Client: The target is protein ApaG from Sinorhizobium fredii, and the site spans several strands, their neighboring loops and a short helical stretch.

The target sequence is: MYRALTRDIEVTVEPYYLEEQSDPDDSRYVWGYRIVISNHSEIAVRLMTRYWHITDENGQVDEVSGPGVIGEQPLLNPGDTYEYSSGCPLDTPSGVMFGHYSMEAEDGETFNVAIPAFSLDSPGLVRTLN

The starting antibody Fv is: VH: QVQLQESGPGLVKPSETLSLTCTVSGFSDFFFVLHWVRQAPGKGLEWLGVISNNGKNYYNTPFTSRLTISVDTSKNQFSLKLSSVTAADTAVYYCAREMQDRFDHWGQGTLVTVSS VL: EIVLTQSPDFQSVTPKEKVTITCRASQSVYNALHWYQQKPDQSPKLLIKHASSLFSGIPSRFSGSGSGTDFTLTINSLEAEDAATYYCQQNYGFPWTFGQGTKLEIK

Predicted structure:
């Protein structure tokens, strides 16, 4: 469980390895991750864009930018929580992800909310003998 | 192996509702971010919309009044309904899984012809 | 409403030649631009993700470049199996959009 707090907006991340979608013999490693975004502030914010910085164990970097999450730009009123899941494929058995969401407040101010850095680890115990 | 399979009637009459199903298999744990894309004969790809496994969706602007995309997570099935069809809706319809903002798996496509 | 315009619409090509296809976005999409290959009667296949990153299993003769509004797909030594239609696609802004396609045929 990984957590970051920016201006009373909390982001938690739970990564998990997806054995059934992975094939280590073909250098294919896939993780899911569950994100929970909680607005503990007194202002309403809308998630506008997301950014991911993804690094594999060889130092290769992949960057992802896009609108919202899962086809949405959710509005988070004070006290609201929003949850979604997505996945990340790597060519290596481990890596690191971090990033941010760009938020827009009711008054039009934009600011970034940190997504905590988290490791993508294969358990090693699921490595096949193929 | 992740597999996507479109199914539905190949022929639909004008003004009726086109109804398709995408069945997802090959994994037991999940998120599903699934998109519908179509391609009229001899034409390019057209994005229709997206749905996540929690049922939240977004439709391309020209289709907002006619399109419904839904999910039945107990059956790993996604549905597309397009109402009031015309010959312009004749196309191959694809479902495609998104991972990290790109389509990593596509169904084989199913041709739907709108004709009387 | 981000419009992607590819060039050319069609190109007749000879094996082993270098082929360049361009995609221009009507506004900046940063690196949220992807390239797909579609062979006749087949589903599209991802080639290049995030403007320049080669997708797993794709031959190294394919490469992508660009950022912002101007993007290029390059095939450095064309093979006969590369005859297909190529599409750029952006996911920076909703709705997601595709370019109109570039058809490559072997001369």
């Amino acid at each position: 469980m990984y957590r970051a707090l920016t201006r009373d907006i909390e982001v938690t991340v739970e990564p998990y390895y997806l054995e059934e979608q992975s094939d280590p013999d073909d250098s294919r490693y896939v993780w899911g991750y569950r994100i929970v975004i909680s607005n503990h502030s007194e202002i309403a914010v809308r998630l506008m864009t997301r950014y991911w910085h993804i690094t594999d164990e060889n130092g290769q970097v992949d960057e992802v930018s896009g609108p919202g999450v899962i086809g949405e730009q959710p509005l988070l009123n004070p006290g609201d929580t929003y949850e979604y899941s997505s996945g990340c494929p790597l060519d290596t058995p481990s890596g690191v992800m971090f990033g941010h969401y760009s938020m827009e407040a009711e008054d039009g101010e934009t600011f970034n909310v940190a997504i905590p850095a988290f490791s993508l680890d294969s358990p090693g115990l699921v490595r096949t003998l193929n | 192996q992740v597999q996507l399979q479109e199914s539905g009637p190949g022929l639909v009459k004008p003004s009726e509702t086109l109804s398709l199903t995408c069945t997802v298999s090959g994994f037991s744990d999940f998120f599903f971010v699934l998109h519908w894309v179509r391609q009229a004969p001899g034409k390019g790809l057209e994005w229709l919309g997206v749905i996540s496994n929690n049922g939240k969706n977004y439709y391309n602007t020209p289709f907002t009044s006619r399109l419904t995309i839904s999910v039945d997570t107990s059956k790993n099935q996604f549905s597309l309904k397009l109402s009031s069809v015309t010959a312009a809706d004749t196309a191959v319809y694809y479902c495609a899984r998104e991972m990290q903002d790109r389509f990593d798996h596509w169904g084989q496509g199913t041709l739907v012809t709108v004709s009387s | 409403e981000i419009v992607l315009t590819q060039s050319p619409d069609f190109q007749s090509v000879t094996p082993k030649e270098k082929v360049t296809i361009t995609c221009r976005a009507s506004q900046s999409v940063y690196n949220a631009l992807h390239w797909y290959q579609q062979k006749p009667d087949q589903s599209p296949k991802l080639l290049i993700k995030h403007a320049s990153s080669l997708f797993s299993g794709i031959p190294s003769r394919f490469s992508g470049s660009g950022s912002g509004t101007d993007f290029t797909l390059t095939i450095n030594s064309l093979e006969a199996e590369d005859a297909a239609t190529y599409y750029c696609q952006q996911n920076y802004g909703f709705p997601w959009t595709f370019g109109q396609g570039t058809k490559l045929e072997i001369k």

Consultant: All structures and binding effects here are computed estimates, untested by experiment. H: and L: mark the binder's heavy and light chains, and target residues have no prefix. Numbering runs sequentially along each chain, not by an antibody scheme.

Client: H:Asp29, in CDR-H1, rests against Leu18, near the similarly charged Glu20. Is binding lost with H:Asp29→Ile?

Consultant: Yes, predicted binding declines sharply, so the start remains our working design. The variant has no reliable modeled pose to explain why, though this position may need a polar side chain.

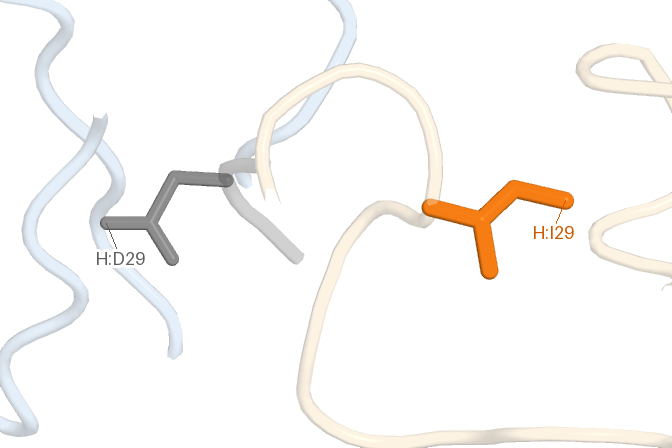
H:Asp29→Ile is shown with the old binder overlaid on the new pose, old side chain gray and new orange; target residues, otherwise blue, are too distant to appear. Dashes in these pictures mark polar contacts in a single prediction; the text follows the consensus of the predictions, so the two can differ.

Client: L:His50, in CDR-L2, hydrogen-bonds to Asp62 and touches Val64. Does L:His50→Arg make a better binder?

Consultant: No, they're predicted to be on par, and histidine stays. Arginine forms a salt bridge with Asp62 and bonds to the Glu63 backbone, but the cost of immobilizing its long side chain may offset that.

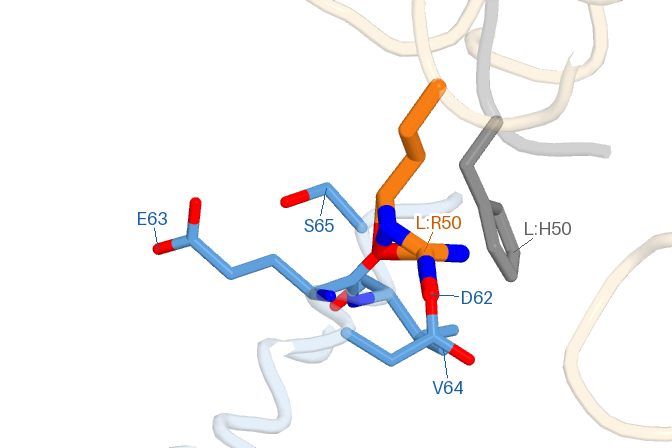
L:His50→Arg is shown with Asp62, Glu63, Val64 and Ser65.

Client: H:Asp101, in CDR-H3, makes a salt bridge with Arg50 and contacts Val64. True or false: H:Asp101→Asn would outperform the working design.

Consultant: False, a tie is expected, so aspartate stays. Asparagine keeps the Val64 contact and hydrogen-bonds to Arg50 and the Ser65 backbone, apparently making up for the lost charge pair.

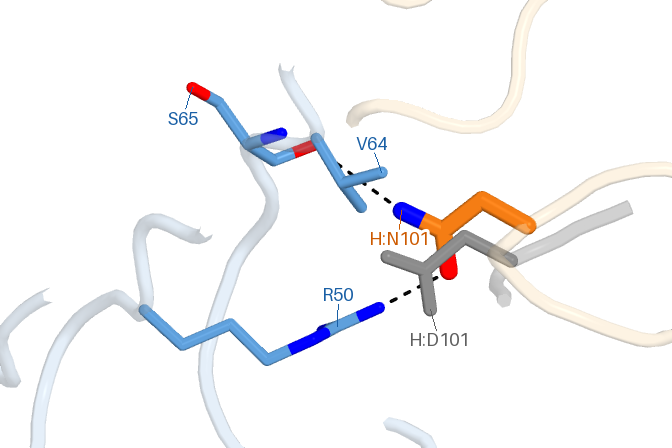
H:Asp101→Asn is shown with Arg50, Val64 and Ser65.

Client: L:Tyr92, in CDR-L3, only grazes Thr49, Gly66 and Pro67. Is binding lost with L:Tyr92→Trp?

Consultant: No, a slight gain is predicted, and the change is kept. Tryptophan lies against those residues and Ser65, probably because its broader ring reaches surface that tyrosine only skims. Elsewhere, L:Ser53 gains a hydrogen bond to Asp62.

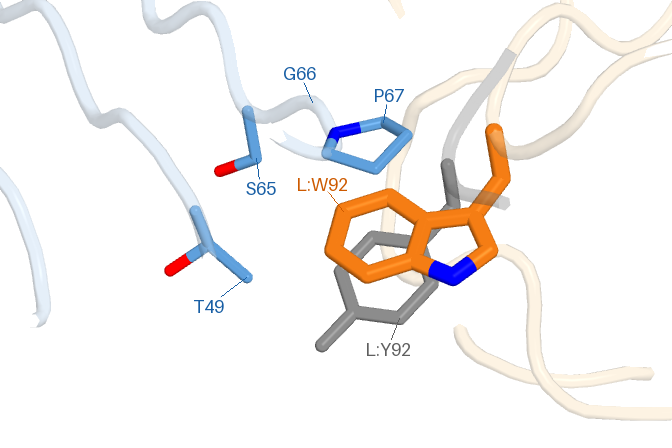
L:Tyr92→Trp is shown with Thr49, Ser65, Gly66 and Pro67.

Client: Take that CDR-L2 serine bonded to Asp62. Is the L:Ser53→Asn version a better binder?

Consultant: No, the predictions put them level, so serine remains. Asparagine also hydrogen-bonds to Asp62, suggesting that either small polar group serves.

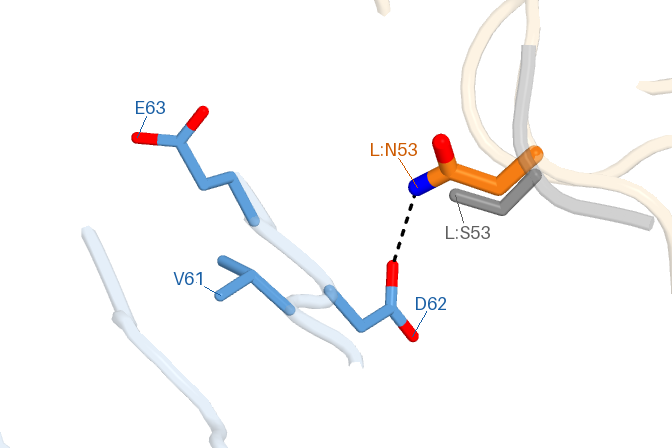
L:Ser53→Asn is shown with Val61, Asp62 and Glu63.

Client: In CDR-H1, H:Phe31 covers Ser85, Ser86 and Gly87. In CDR-H3, H:Met99 contacts Gly87 and Pro89, and H:Arg102 brushes Pro89. True or false: combining H:Phe31→Thr, H:Met99→Lys and H:Arg102→Met would outperform the working design.

Consultant: False, it is predicted to underperform badly, and is dropped. No dependable pose emerges. Replacing nonpolar contacts with polar and charged groups may be the trouble, but no single change can be blamed.

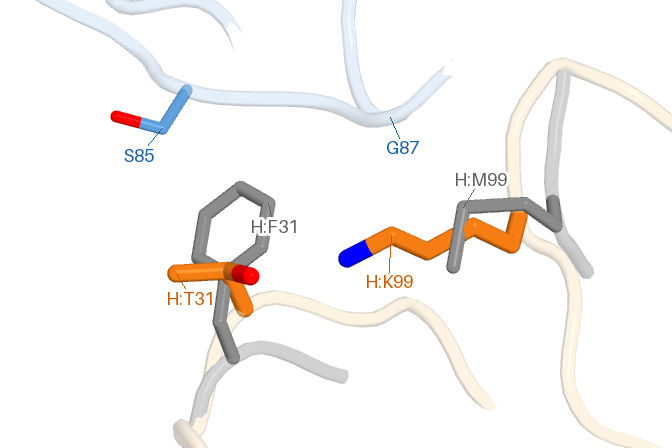
H:Phe31→Thr and H:Met99→Lys are shown with Ser85 and Gly87, the old binder overlaid on the new pose.

Client: Is binding lost with H:Phe31→Ile alone, replacing the ring over Ser85 to Gly87?

Consultant: No, predicted binding is preserved, though the change isn't adopted. Isoleucine contacts Leu18 and Ser85, so an aromatic ring seems unnecessary here.

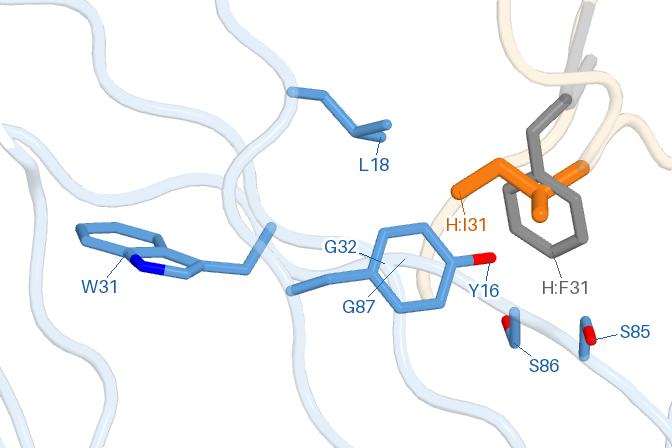
H:Phe31→Ile is shown with neighbors including Leu18, Ser85, Ser86 and Gly87.

Client: H:Ser28, in CDR-H1, hydrogen-bonds to Glu20 through both backbone and side chain. Does H:Ser28→Tyr make a better binder?

Consultant: No, they're computed to be on par, and serine stays. Tyrosine trades those bonds for packing against Leu18 and Gln21, seemingly an even exchange.

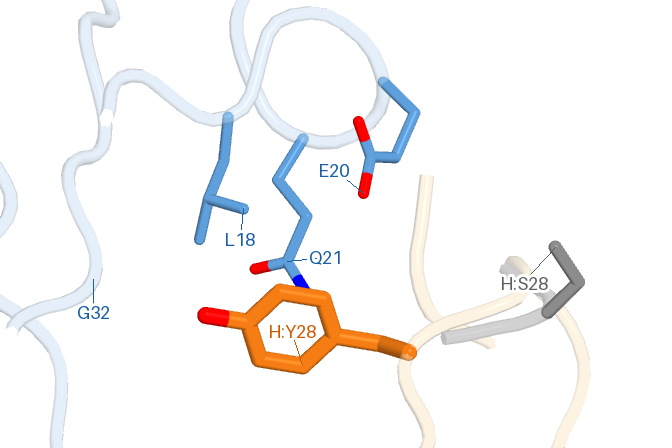
H:Ser28→Tyr is shown with Leu18, Glu20 and Gln21, the old binder overlaid on the new pose.

Client: H:Asp29 still sits near Glu20. True or false: H:Asp29→Glu would outperform the working design.

Consultant: False, they tie in the predictions, so aspartate remains. Glutamate just brushes Tyr16. Since isoleucine fares so poorly here, polarity or charge may matter more than any particular contact.

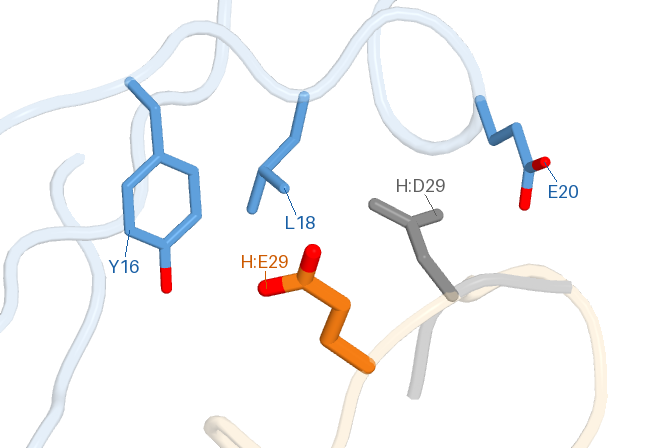
H:Asp29→Glu is shown with Tyr16, Leu18 and Glu20.

Client: H:Ser52, in CDR-H2, has no consistent target contact in the working design. Is binding lost with H:Ser52→Tyr?

Consultant: No, a large gain is predicted, and tyrosine is carried forward. It settles against Ile70 and Gly71, while H:Asn54 gains a hydrogen bond to Glu72 and H:Tyr58 to the Gly71 backbone. Glycine leaves its backbone accessible to a flat ring, so tyrosine likely fills a gap and steadies its neighbors.

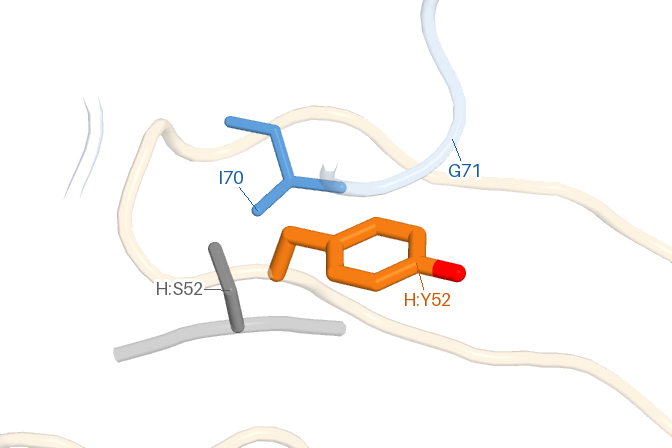
H:Ser52→Tyr is shown with Ile70 and Gly71.

Client: The framework residue L:Lys49 forms a salt bridge with Asp62. Is the L:Lys49→Asn version a better binder?

Consultant: No, modeled binding is about equal, and lysine stays. Asparagine hydrogen-bonds to Asp62, suggesting that a neutral donor suffices.

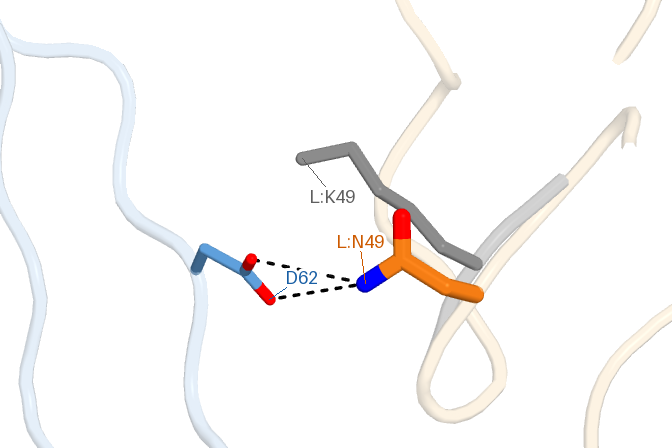
L:Lys49→Asn is shown with Asp62.

Client: H:Asn54, in CDR-H2, touches Ile70 and hydrogen-bonds to Glu72. True or false: H:Asn54→Lys would outperform the working design.

Consultant: False, it is predicted to underperform, so this variant is set aside. Lysine keeps Ile70, reaches Tyr82 and bonds to the Glu83 backbone. However, the Glu72 bond disappears, as does the backbone bond from H:Ser28 to Glu20. In this setting, the losses seem to outweigh the gains.

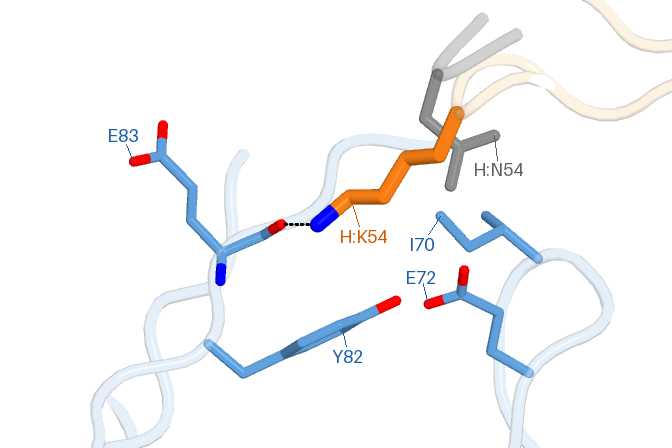
H:Asn54→Lys is shown with Ile70, Glu72, Tyr82 and Glu83.

Client: H:Arg102 now rests against Pro89. Is binding lost with H:Arg102→Tyr?

Consultant: No, predicted binding rises slightly, and the change is kept. Tyrosine hardly reaches Pro89, and H:Met99 loses touch with Val30, so the contacts don't explain the gain.

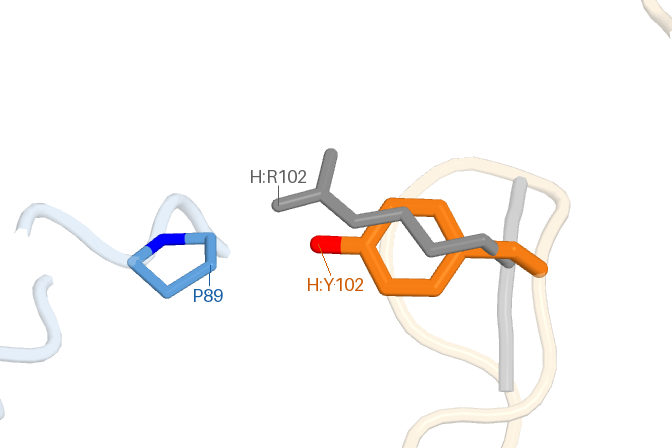
H:Arg102→Tyr is shown with Pro89.

Client: L:Asn31, in CDR-L1, bonds to the backbone of Glu63 and Ser65. L:His50 touches Val64, and L:Trp92 covers Thr49 and Ser65 to Pro67. Do L:Asn31→Tyr, L:His50→Ile and L:Trp92→His together make a better binder?

Consultant: No, a far poorer one is predicted, and none is kept. Tyrosine touches Glu63 without the backbone bonds, isoleucine lies along Asp62 to Val64, and histidine only skims Ser65 to Pro67. Lost hydrogen bonds and thinner packing could both contribute, but the changes can't be separated.

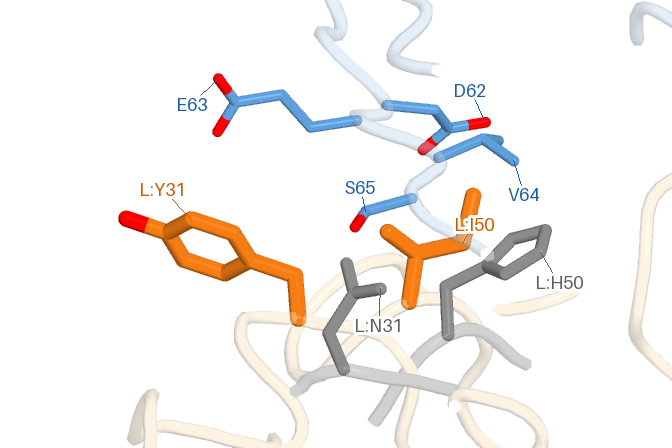
L:His50→Ile and L:Asn31→Tyr are shown with Asp62, Glu63, Val64 and Ser65.

Client: H:Phe31 now touches Ser85, H:Asn54 contacts Ile70 and bonds to Glu72, and L:Ser53 bonds to Asp62. True or false: combining H:Phe31→Ile, H:Asn54→Lys and L:Ser53→Thr would outperform the working design.

Consultant: True, by a slight predicted margin, and all three are adopted. Isoleucine contacts Ser85 and Ser86, lysine again meets Ile70, Tyr82 and the Glu83 backbone, and threonine adds packing to the Asp62 bond. H:Phe32 also gains contact with Gln21 and Gly87. Tried singly on earlier designs, the isoleucine is neutral and the lysine harmful, so context probably matters. Threonine is never tried alone and can't take the credit.

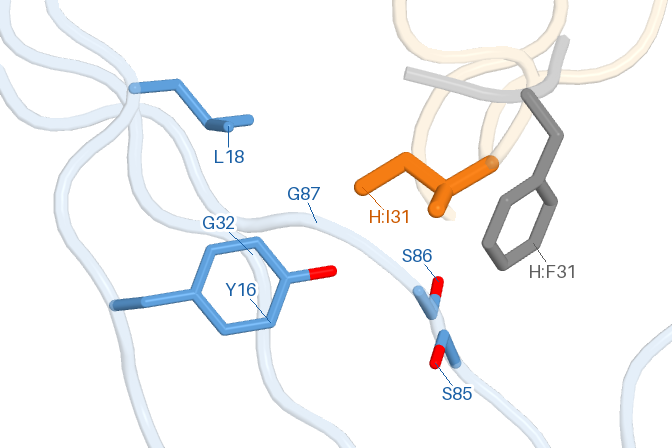
H:Phe31→Ile is shown with neighbors including Leu18, Ser85, Ser86 and Gly87.

Client: Which design is best overall?

Consultant: That variant, which carries H:Phe31→Ile, H:Ser52→Tyr, H:Asn54→Lys, H:Arg102→Tyr, L:Ser53→Thr and L:Tyr92→Trp. It is predicted to bind far better than the start, with a confidently modeled interface.

Its sequence is: VH: QVQLQESGPGLVKPSETLSLTCTVSGFSDFIFVLHWVRQAPGKGLEWLGVIYNKGKNYYNTPFTSRLTISVDTSKNQFSLKLSSVTAADTAVYYCAREMQDYFDHWGQGTLVTVSS VL: EIVLTQSPDFQSVTPKEKVTITCRASQSVYNALHWYQQKPDQSPKLLIKHASTLFSGIPSRFSGSGSGTDFTLTINSLEAEDAATYYCQQNWGFPWTFGQGTKLEIK

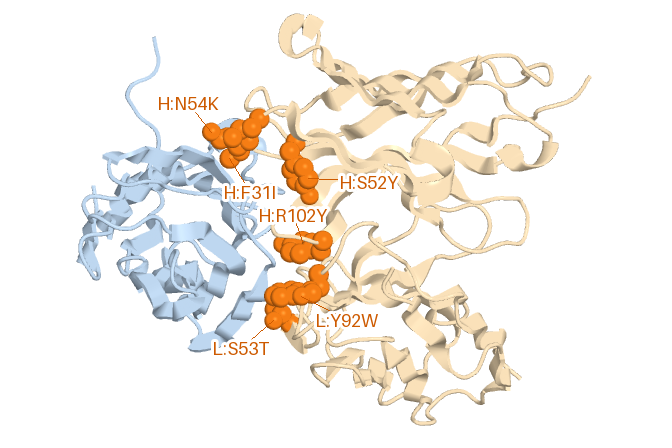
The whole final complex is shown with the target pale blue, the binder pale orange and side chains that differ from the start as orange spheres.

Client: What does this target want from a binder?

Consultant: The predictions favor broad aromatic rings against its glycine-containing stretches: above all H:Tyr52 on Ile70 and Gly71, and more modestly L:Trp92 on Thr49 and Ser65 to Pro67. Nonpolar H:Ile31, H:Phe32 and H:Met99 cover the strand from Ser85 to Pro89.

They also favor hydrogen-bonding partners for its polar groups. L:Lys49, L:His50 and L:Thr53 surround Asp62, L:Asn31 holds the nearby backbone, and H:Asp101 pairs with Arg50. Charge seems optional at L:49 or H:101, where asparagine does about as well, and arginine at L:50 adds no clear benefit.

They argue against isoleucine at H:29, where either acidic residue serves, and against introducing H:Lys54 on its own. They also disfavor combined changes that make H:31 and H:99 polar, or that remove the L:Asn31 backbone bonds while shrinking the ring at L:92.